# Mutating a nanobody against a fibronectin type III domain-containing protein

The starting design is a 124-residue nanobody that wraps around Trp24, a loop residue of its target, a fibronectin type III domain-containing protein from Methylobacterium. Every structure and binding outcome here is a prediction, with no experiment behind it.

Target: MQLKPNMTVIEGQAKSVDPAPDGWGETVEFAVEQSGPADGYSDFLKASPGSTVTMFTAEPGTVQPGLSYTVTASVLGGPTGERVVLQDVKAKDR

Starting nanobody: QVQLQESGGGLVQAGGSLRLSCAASEHISSRGAMGWFRQAPGKEREFVAAIFLRRGITYYADSVKGRFTISRDNAKRTQYLQMSSLKPEDTAVYYCAARMVRRYGGINYEEDYWGQGTQVTVSS

Predicted structure:
């Protein structure tokens, strides 16, 4: 399922990482410190500092709870509707 | 489109072993995953095992941990589910699954593909 090209850069901290309910990935609760559109993309999240974004990743081990990251994420279609999908990850203090 | 073909199902006595195989019609990228789900009559499909290809991480349902092992060959087109210490409650249709990562417009998307299923029956 395709939406308009969107990608948001988010700086913040992974607060929790849990197996997705079907075992087919992980769900990340990500506390937002800063957010804005990636160059050349729309920002469909518009996440406010201090908010939490629930993100899905199909690649376990991409983030760890308690650590800080700069990530990119996109709003994409999923099995049960639109969801925020983690695209790329860079650790801030590693 | 990715096509998946399971084999290796059958009838086995409790305590026995079976090895399921799943062949994919194309290479699964390193950011993808391969896995198995199962569905017993009158129950919903449930997750069994997955191998996530980039880091080689494996996940197992609690009901199969220590008894089942998922693996893949070096070509990454075939995965296997080695089932040991089988119990009657393992009786189900087992489905091979693959998750592909496709890139469009600079964005990665997941696409899931399913096999037709293979019957595993564990007698008491």
């Amino acid at each position: 399922m395709q939406l308009k090209p969107n990608m948001t850069v988010i700086e913040g901290q992974a607060k929790s990482v849990d197996p997705a309910p079907d075992g087919w990935g992980e769900t990340v609760e990500f506390a937002v410190e800063q957010s804005g559109p990636a160059d050349g993309y729309s920002d469909f999240l518009k996440a406010s500092p201090g908010s939490t974004v629930t993100m899905f990743t199909a690649e376990p081990g991409t983030v760890q709870p308690g650590l800080s990251y700069t990530v990119t994420a996109s709003v994409l279609g999923g099995p049960t509707g639109e969801r925020v999908v983690l695209q790329d990850v860079k650790a801030k203090d590693r | 489109q990715v096509q998946l073909q399971e084999s290796g199902g059958g009838l086995v006595q409790a305590g026995g072993s079976l090895r399921l195989s799943c062949a994919a019609s194309e290479h699964i990228s390193s950011r993808g995953a391969m896995g198995w789900f199962r569905q017993a009559p009158g129950k919903e499909r449930e997750f069994v095992a997955a191998i996530f290809l980039r880091r080689g991480i494996t996940y197992y349902a609690d009901s199969v941990k220590g008894r089942f092992t998922i693996s893949r060959d070096n070509a990454k087109r075939t995965q296997y589910l080695q089932m040991s210490s089988l119990k009657p409650e393992d009786t189900a249709v087992y489905y091979c699954a693959a998750r592909m990562v496709r890139r469009y417009g600079g964005i990665n998307y997941e696409e899931d593909y399913w096999g037709q299923g293979t019957q595993v029956t564990v007698s008491s």

Binder residues Ala33, Phe37, Ala50, Phe52, Ala97 and Arg99 surround that tryptophan. CDR1 and CDR2 cover target Glu59 and Pro60, while CDR3 reaches target Tyr41, Leu76 and Gln87.

Numbering is sequential along each chain, not by an antibody scheme. Mutated residues belong to the binder, and the residues they touch to the target. Each design is built on and compared with the parent, the best design so far.

## M34L/T58I

Met34 in CDR1 grazes target Trp24, and Thr58 in CDR2 has no lasting contact. The pair is predicted to be favorable and becomes the parent. The new residues behave like the old, and binder Tyr109 picks up target Gln2, which hardly explains the gain.

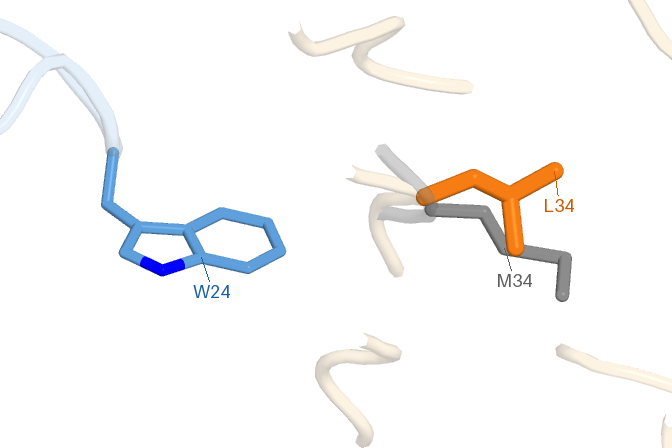
M34L beside target Trp24, with the old side chain gray, the new one orange and target residues blue. Dashes in these pictures mark polar contacts in a single prediction; a bond that most other predictions lack is treated as absent in the text.

## F52S/R99M

Phe52 in CDR2 lies against target Trp24, Gly25 and Pro60. Arg99 in CDR3 packs on Trp24 and hydrogen-bonds to its backbone. Swap in F52S/R99M and predicted binding ends up far weaker. No reliable pose emerges, perhaps because two walls of the tryptophan pocket change together.

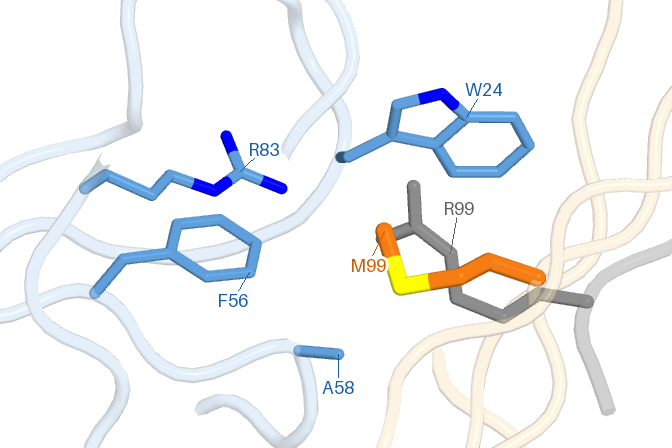
R99M with target Trp24, Phe56, Ala58 and Arg83.

## G106E/Y109R

In CDR3, Gly106 skims target Met7 and Tyr41, while Tyr109 rests on Gln2 and Leu76. Against the parent, this design loses on predicted binding. Glu106 hydrogen-bonds to Tyr41, but binder Gly105 loses its own bond there and Ile107 leaves target Pro5. Arg109 keeps only Leu76, a greasy partner that probably suits a ring better.

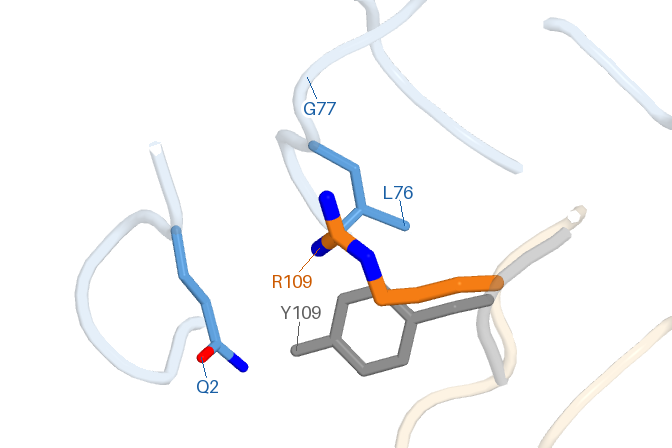
Y109R with target Gln2, Leu76 and Gly77.

## A33Q/N108L

Ala33 in CDR1 touches target Trp24, and the backbone of Asn108 in CDR3 hydrogen-bonds to Gln87. The predicted effect is strongly unfavorable. Leu108 keeps that bond and Gln33 adds Ala58, but binder Arg31 and Tyr59 lose their links to target Glu59 and Glu26. Glutamine may crowd the pocket.

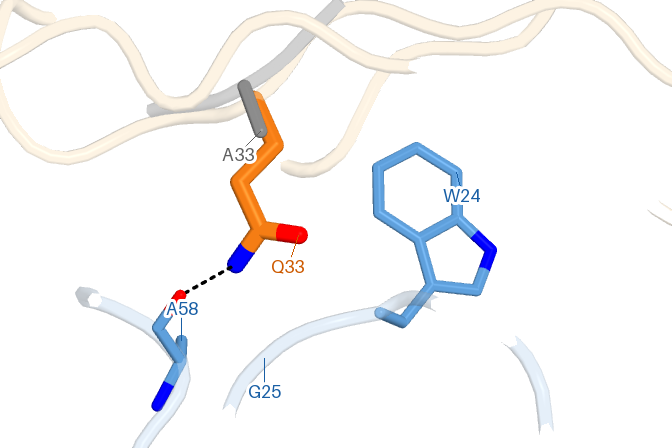
A33Q with target Trp24, Gly25 and Ala58.

## Y59R/N108D

Tyr59 in CDR2 hydrogen-bonds to target Glu26 and packs on Pro60, while Asn108 bonds to Gln87. With both swapped, the design is expected to bind much like the parent. Arg59 keeps only Pro60, suggesting that the Glu26 bond is dispensable. Asp108 retains the Gln87 bond, which needs only backbone.

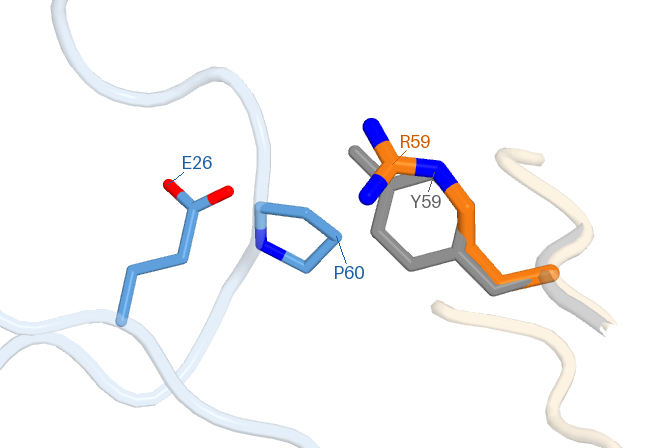
Y59R with target Glu26 and Pro60, the old binder laid onto the new pose.

## N108A/Y109R

Asn108 holds target Gln87, and Tyr109 covers Gln2 and Leu76. This design is predicted to bind less well than the parent. Ala108 preserves the backbone bond and binder Arg103 gains a salt bridge to target Asp88, but Arg109 again loses Gln2. Y109R appears in two designs predicted to be weaker, making it the likelier cause.

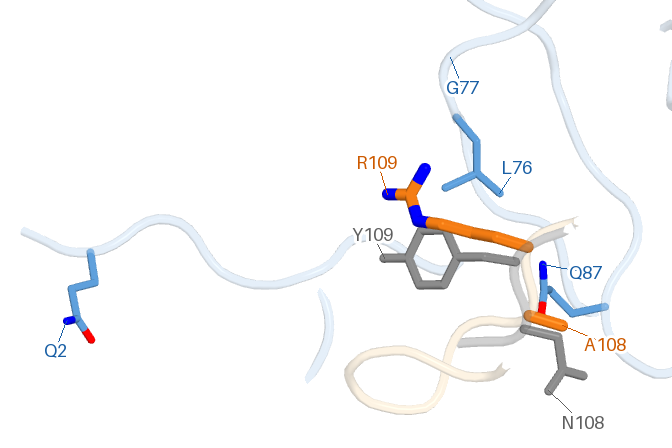
Y109R and N108A with target Gln2, Leu76, Gly77 and Gln87.

## N108D/E111Y

Asn108 bonds to target Gln87, whereas Glu111 has no regular partner. The prediction is essentially no effect. Tyr111 also stays clear of the target. Asp108 keeps its bond but sits near the like charge of target Asp88, possibly offsetting a new bridge from binder Arg103 to that residue.

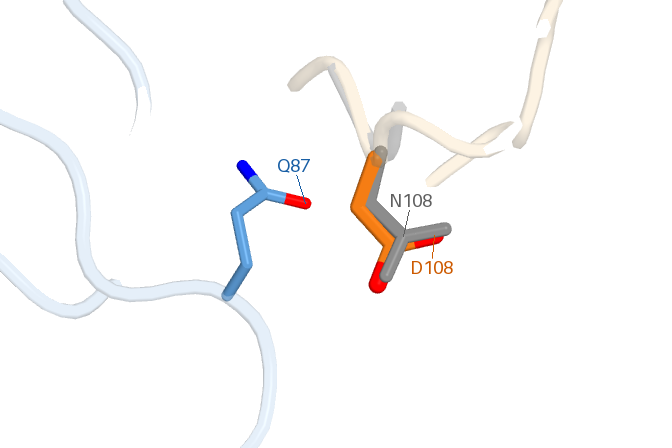
N108D with target Gln87.

## L34F/R54N

Leu34 brushes target Trp24, and Arg54 in CDR2 forms a salt bridge with Glu59. Swap in both and modelled binding stays about level. Phe34 remains peripheral and Asn54 only grazes Glu59, so this bridge seems to contribute little.

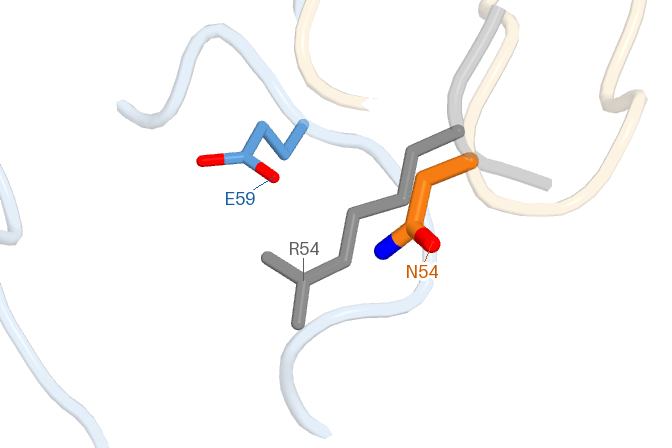
R54N with target Glu59.

## I57V/A98K

Ile57 in CDR2 packs on target Pro60, and Ala98 in CDR3 only skims Trp24. Against the parent, the pair roughly ties on computed binding. Valine still reaches Pro60, and Lys98 hardly meets Trp24, probably because it points away from the pocket.

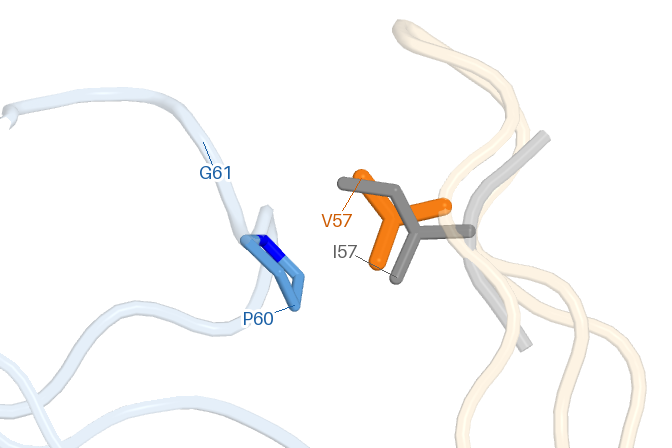
I57V with target Pro60 and Gly61.

## R99Q/Y109P

Arg99 grips target Trp24, and Tyr109 lies on Gln2 and Leu76. The computed result is highly unfavorable. Gln99 packs on Trp24 without the hydrogen bond, Pro109 loses touch, and binder Gly105 and Asn108 lose their bonds to target Tyr41 and Gln87. Proline's rigid backbone may distort CDR3.

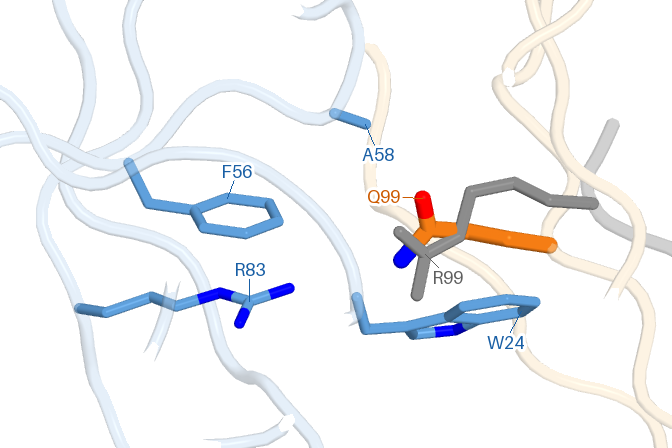
R99Q with target Trp24, Phe56, Ala58 and Arg83.

## F52I/R99L

Phe52 and Arg99 both flank target Trp24. Swap in these aliphatic residues and the design is predicted to be a much weaker binder. It has no dependable pose, suggesting that hydrophobicity alone cannot replace the original side chains.

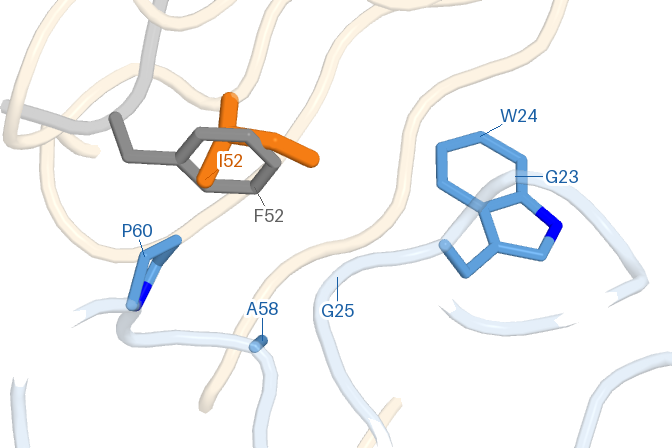
F52I with target Gly23, Trp24, Gly25, Ala58 and Pro60.

## F52E/N108Y

Phe52 spans target Trp24 and Pro60, and Asn108 bonds to Gln87. This design is expected to lose to the parent on binding, by a wide margin. Its pose is uncertain even with Arg99 intact. Position 108 tolerates aspartate, so the lost Phe52 ring is the main suspect, though tyrosine may contribute.

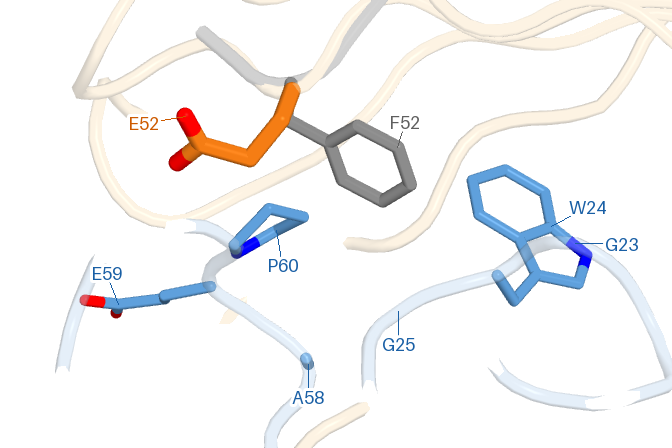
F52E with target Gly23, Trp24, Gly25, Ala58, Glu59 and Pro60, the variant laid onto the earlier design's pose.

## R54S/E110I

Arg54 pairs with target Glu59. Glu110 in CDR3 packs on Ala58, and its starting salt bridge to Arg83 is absent in the parent. The change is predicted to be favorable, and this design becomes the parent, retaining M34L/T58I.

Ser54 nearly lets go of Glu59, while Ile110 covers both Phe56 and Ala58. Binder Arg99 gains a salt bridge to target Asp22. Since removing Arg54 earlier came with little change, the likelier benefit is isoleucine's fit to a nonpolar patch, although neither mutation is tested alone.

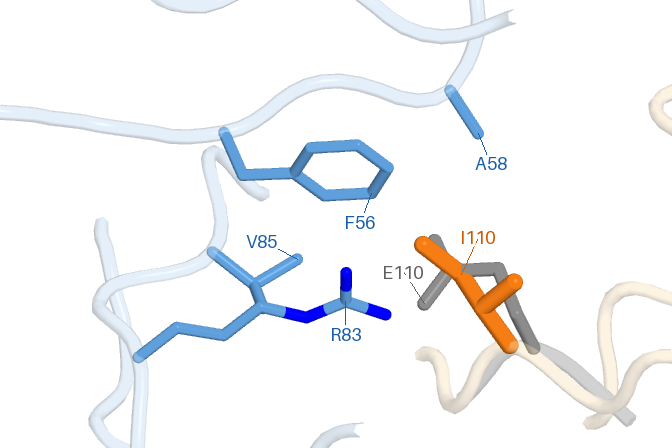
E110I with target Phe56, Ala58, Arg83 and Val85.

## R31K/R99N

Arg31 in CDR1 bridges to target Glu59, while Arg99 now bridges to Asp22 and packs on Trp24 and Ala58. Swap in both and expected binding weakens. Lys31 merely packs on Glu59, Asn99 keeps only Trp24, and binder Ile110 leaves target Ala58. Asparagine may be too short to do arginine's work.

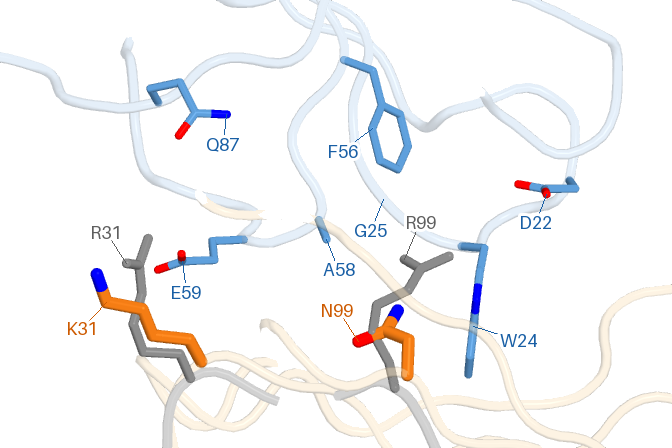
R99N and R31K with target Asp22, Trp24, Gly25, Phe56, Ala58, Glu59 and Gln87.

## I57V/A97L

Ile57 now only brushes target Pro60, and Ala97 in CDR3 touches Trp24. Modelled binding roughly matches the parent's. Val57 packs on Pro60 and Leu97 on Trp24, so this side of the pocket appears to have room. Binder Arg99 loses its bridge to target Asp22, suggesting that the bridge is not essential.

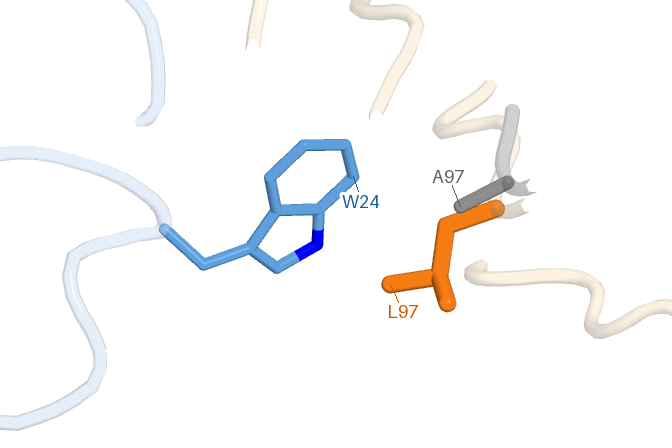
A97L with target Trp24.

## R99V/N108S

Arg99 contacts target Asp22, Trp24 and Ala58, and Asn108 bonds to Gln87. The pair is predicted to be unfavorable. Ser108 keeps the backbone bond, but Val99 touches only Trp24, again hinting that arginine's long reach matters.

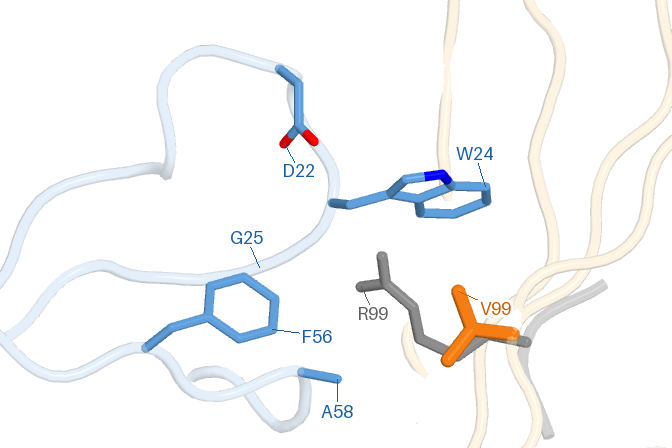
R99V with target Asp22, Trp24, Gly25, Phe56 and Ala58.

## R31Y/R55K

Arg31 pairs with target Glu59, and Arg55 in CDR2 hydrogen-bonds to the Pro60 backbone. With both replaced, predicted binding ends up close to the parent's. Tyr31 has no stable contact and Lys55 only grazes Glu59. These polar links seem expendable, or are offset as binder Phe52 gains target Glu59 and Arg99 bonds to the Ala58 backbone.

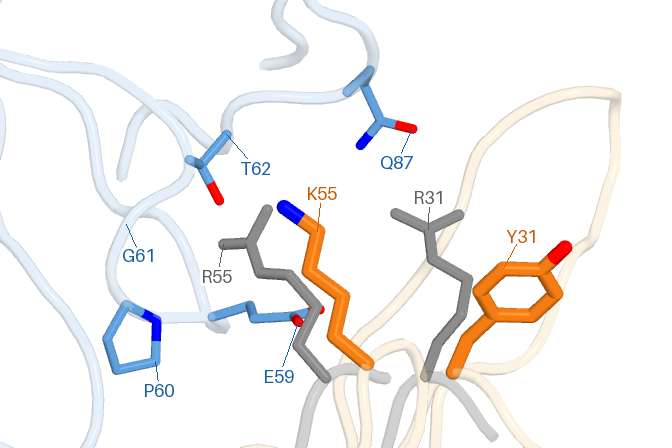
R55K and R31Y with target Glu59, Pro60, Gly61, Thr62 and Gln87.

## G35Y/G106M

Gly35 in CDR1 lightly touches target Trp24, and Gly106 skims Met7 and Tyr41. Against the parent, this design loses heavily on predicted binding. Tyr35 packs on Trp24 and Met106 on Tyr41, but binder Ala33 and Phe47 lose the tryptophan, and Arg99 leaves target Asp22 and nears the like-charged Arg83. The added bulk probably displaces existing contacts.

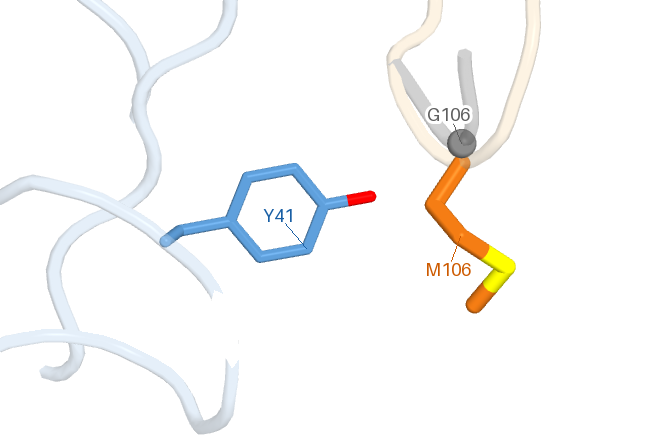
G106M with target Tyr41.

## What this target wants

The best design carries M34L/T58I/R54S/E110I. It has a confidently modelled interface and is predicted to bind better than the start.

Final nanobody: QVQLQESGGGLVQAGGSLRLSCAASEHISSRGALGWFRQAPGKEREFVAAIFLSRGIIYYADSVKGRFTISRDNAKRTQYLQMSSLKPEDTAVYYCAARMVRRYGGINYIEDYWGQGTQVTVSS

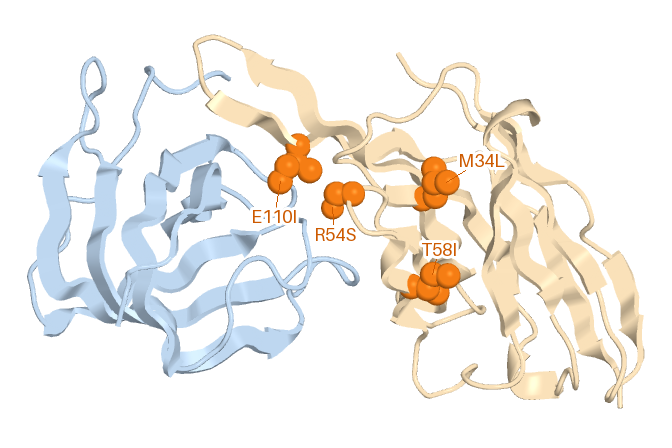
The final complex, with the target pale blue, the binder pale orange and side chains that differ from the start as orange spheres.

Because mutations come in pairs, preferences at single positions are inferences. The predictions favor a snug pocket for target Trp24, with the binder's aromatic Phe52 and long Arg99 as walls, small Ala33 and Gly35 leaving space, and Phe37, Phe47, Ala50 and Ala97 completing the lining.

In the binder's CDR3, they favor hydrophobic Ile110 against target Phe56 and Ala58, and Tyr109 alongside Ile107 on target Leu76. Position 108 works through its backbone and accepts aspartate. The salt bridges to target Glu59 appear optional.

The changes to avoid, by these predictions, are replacing binder Phe52 or Arg99, putting arginine or proline at 109, and adding bulk at 33, 35 or 106, where extra contacts come with the loss of existing ones.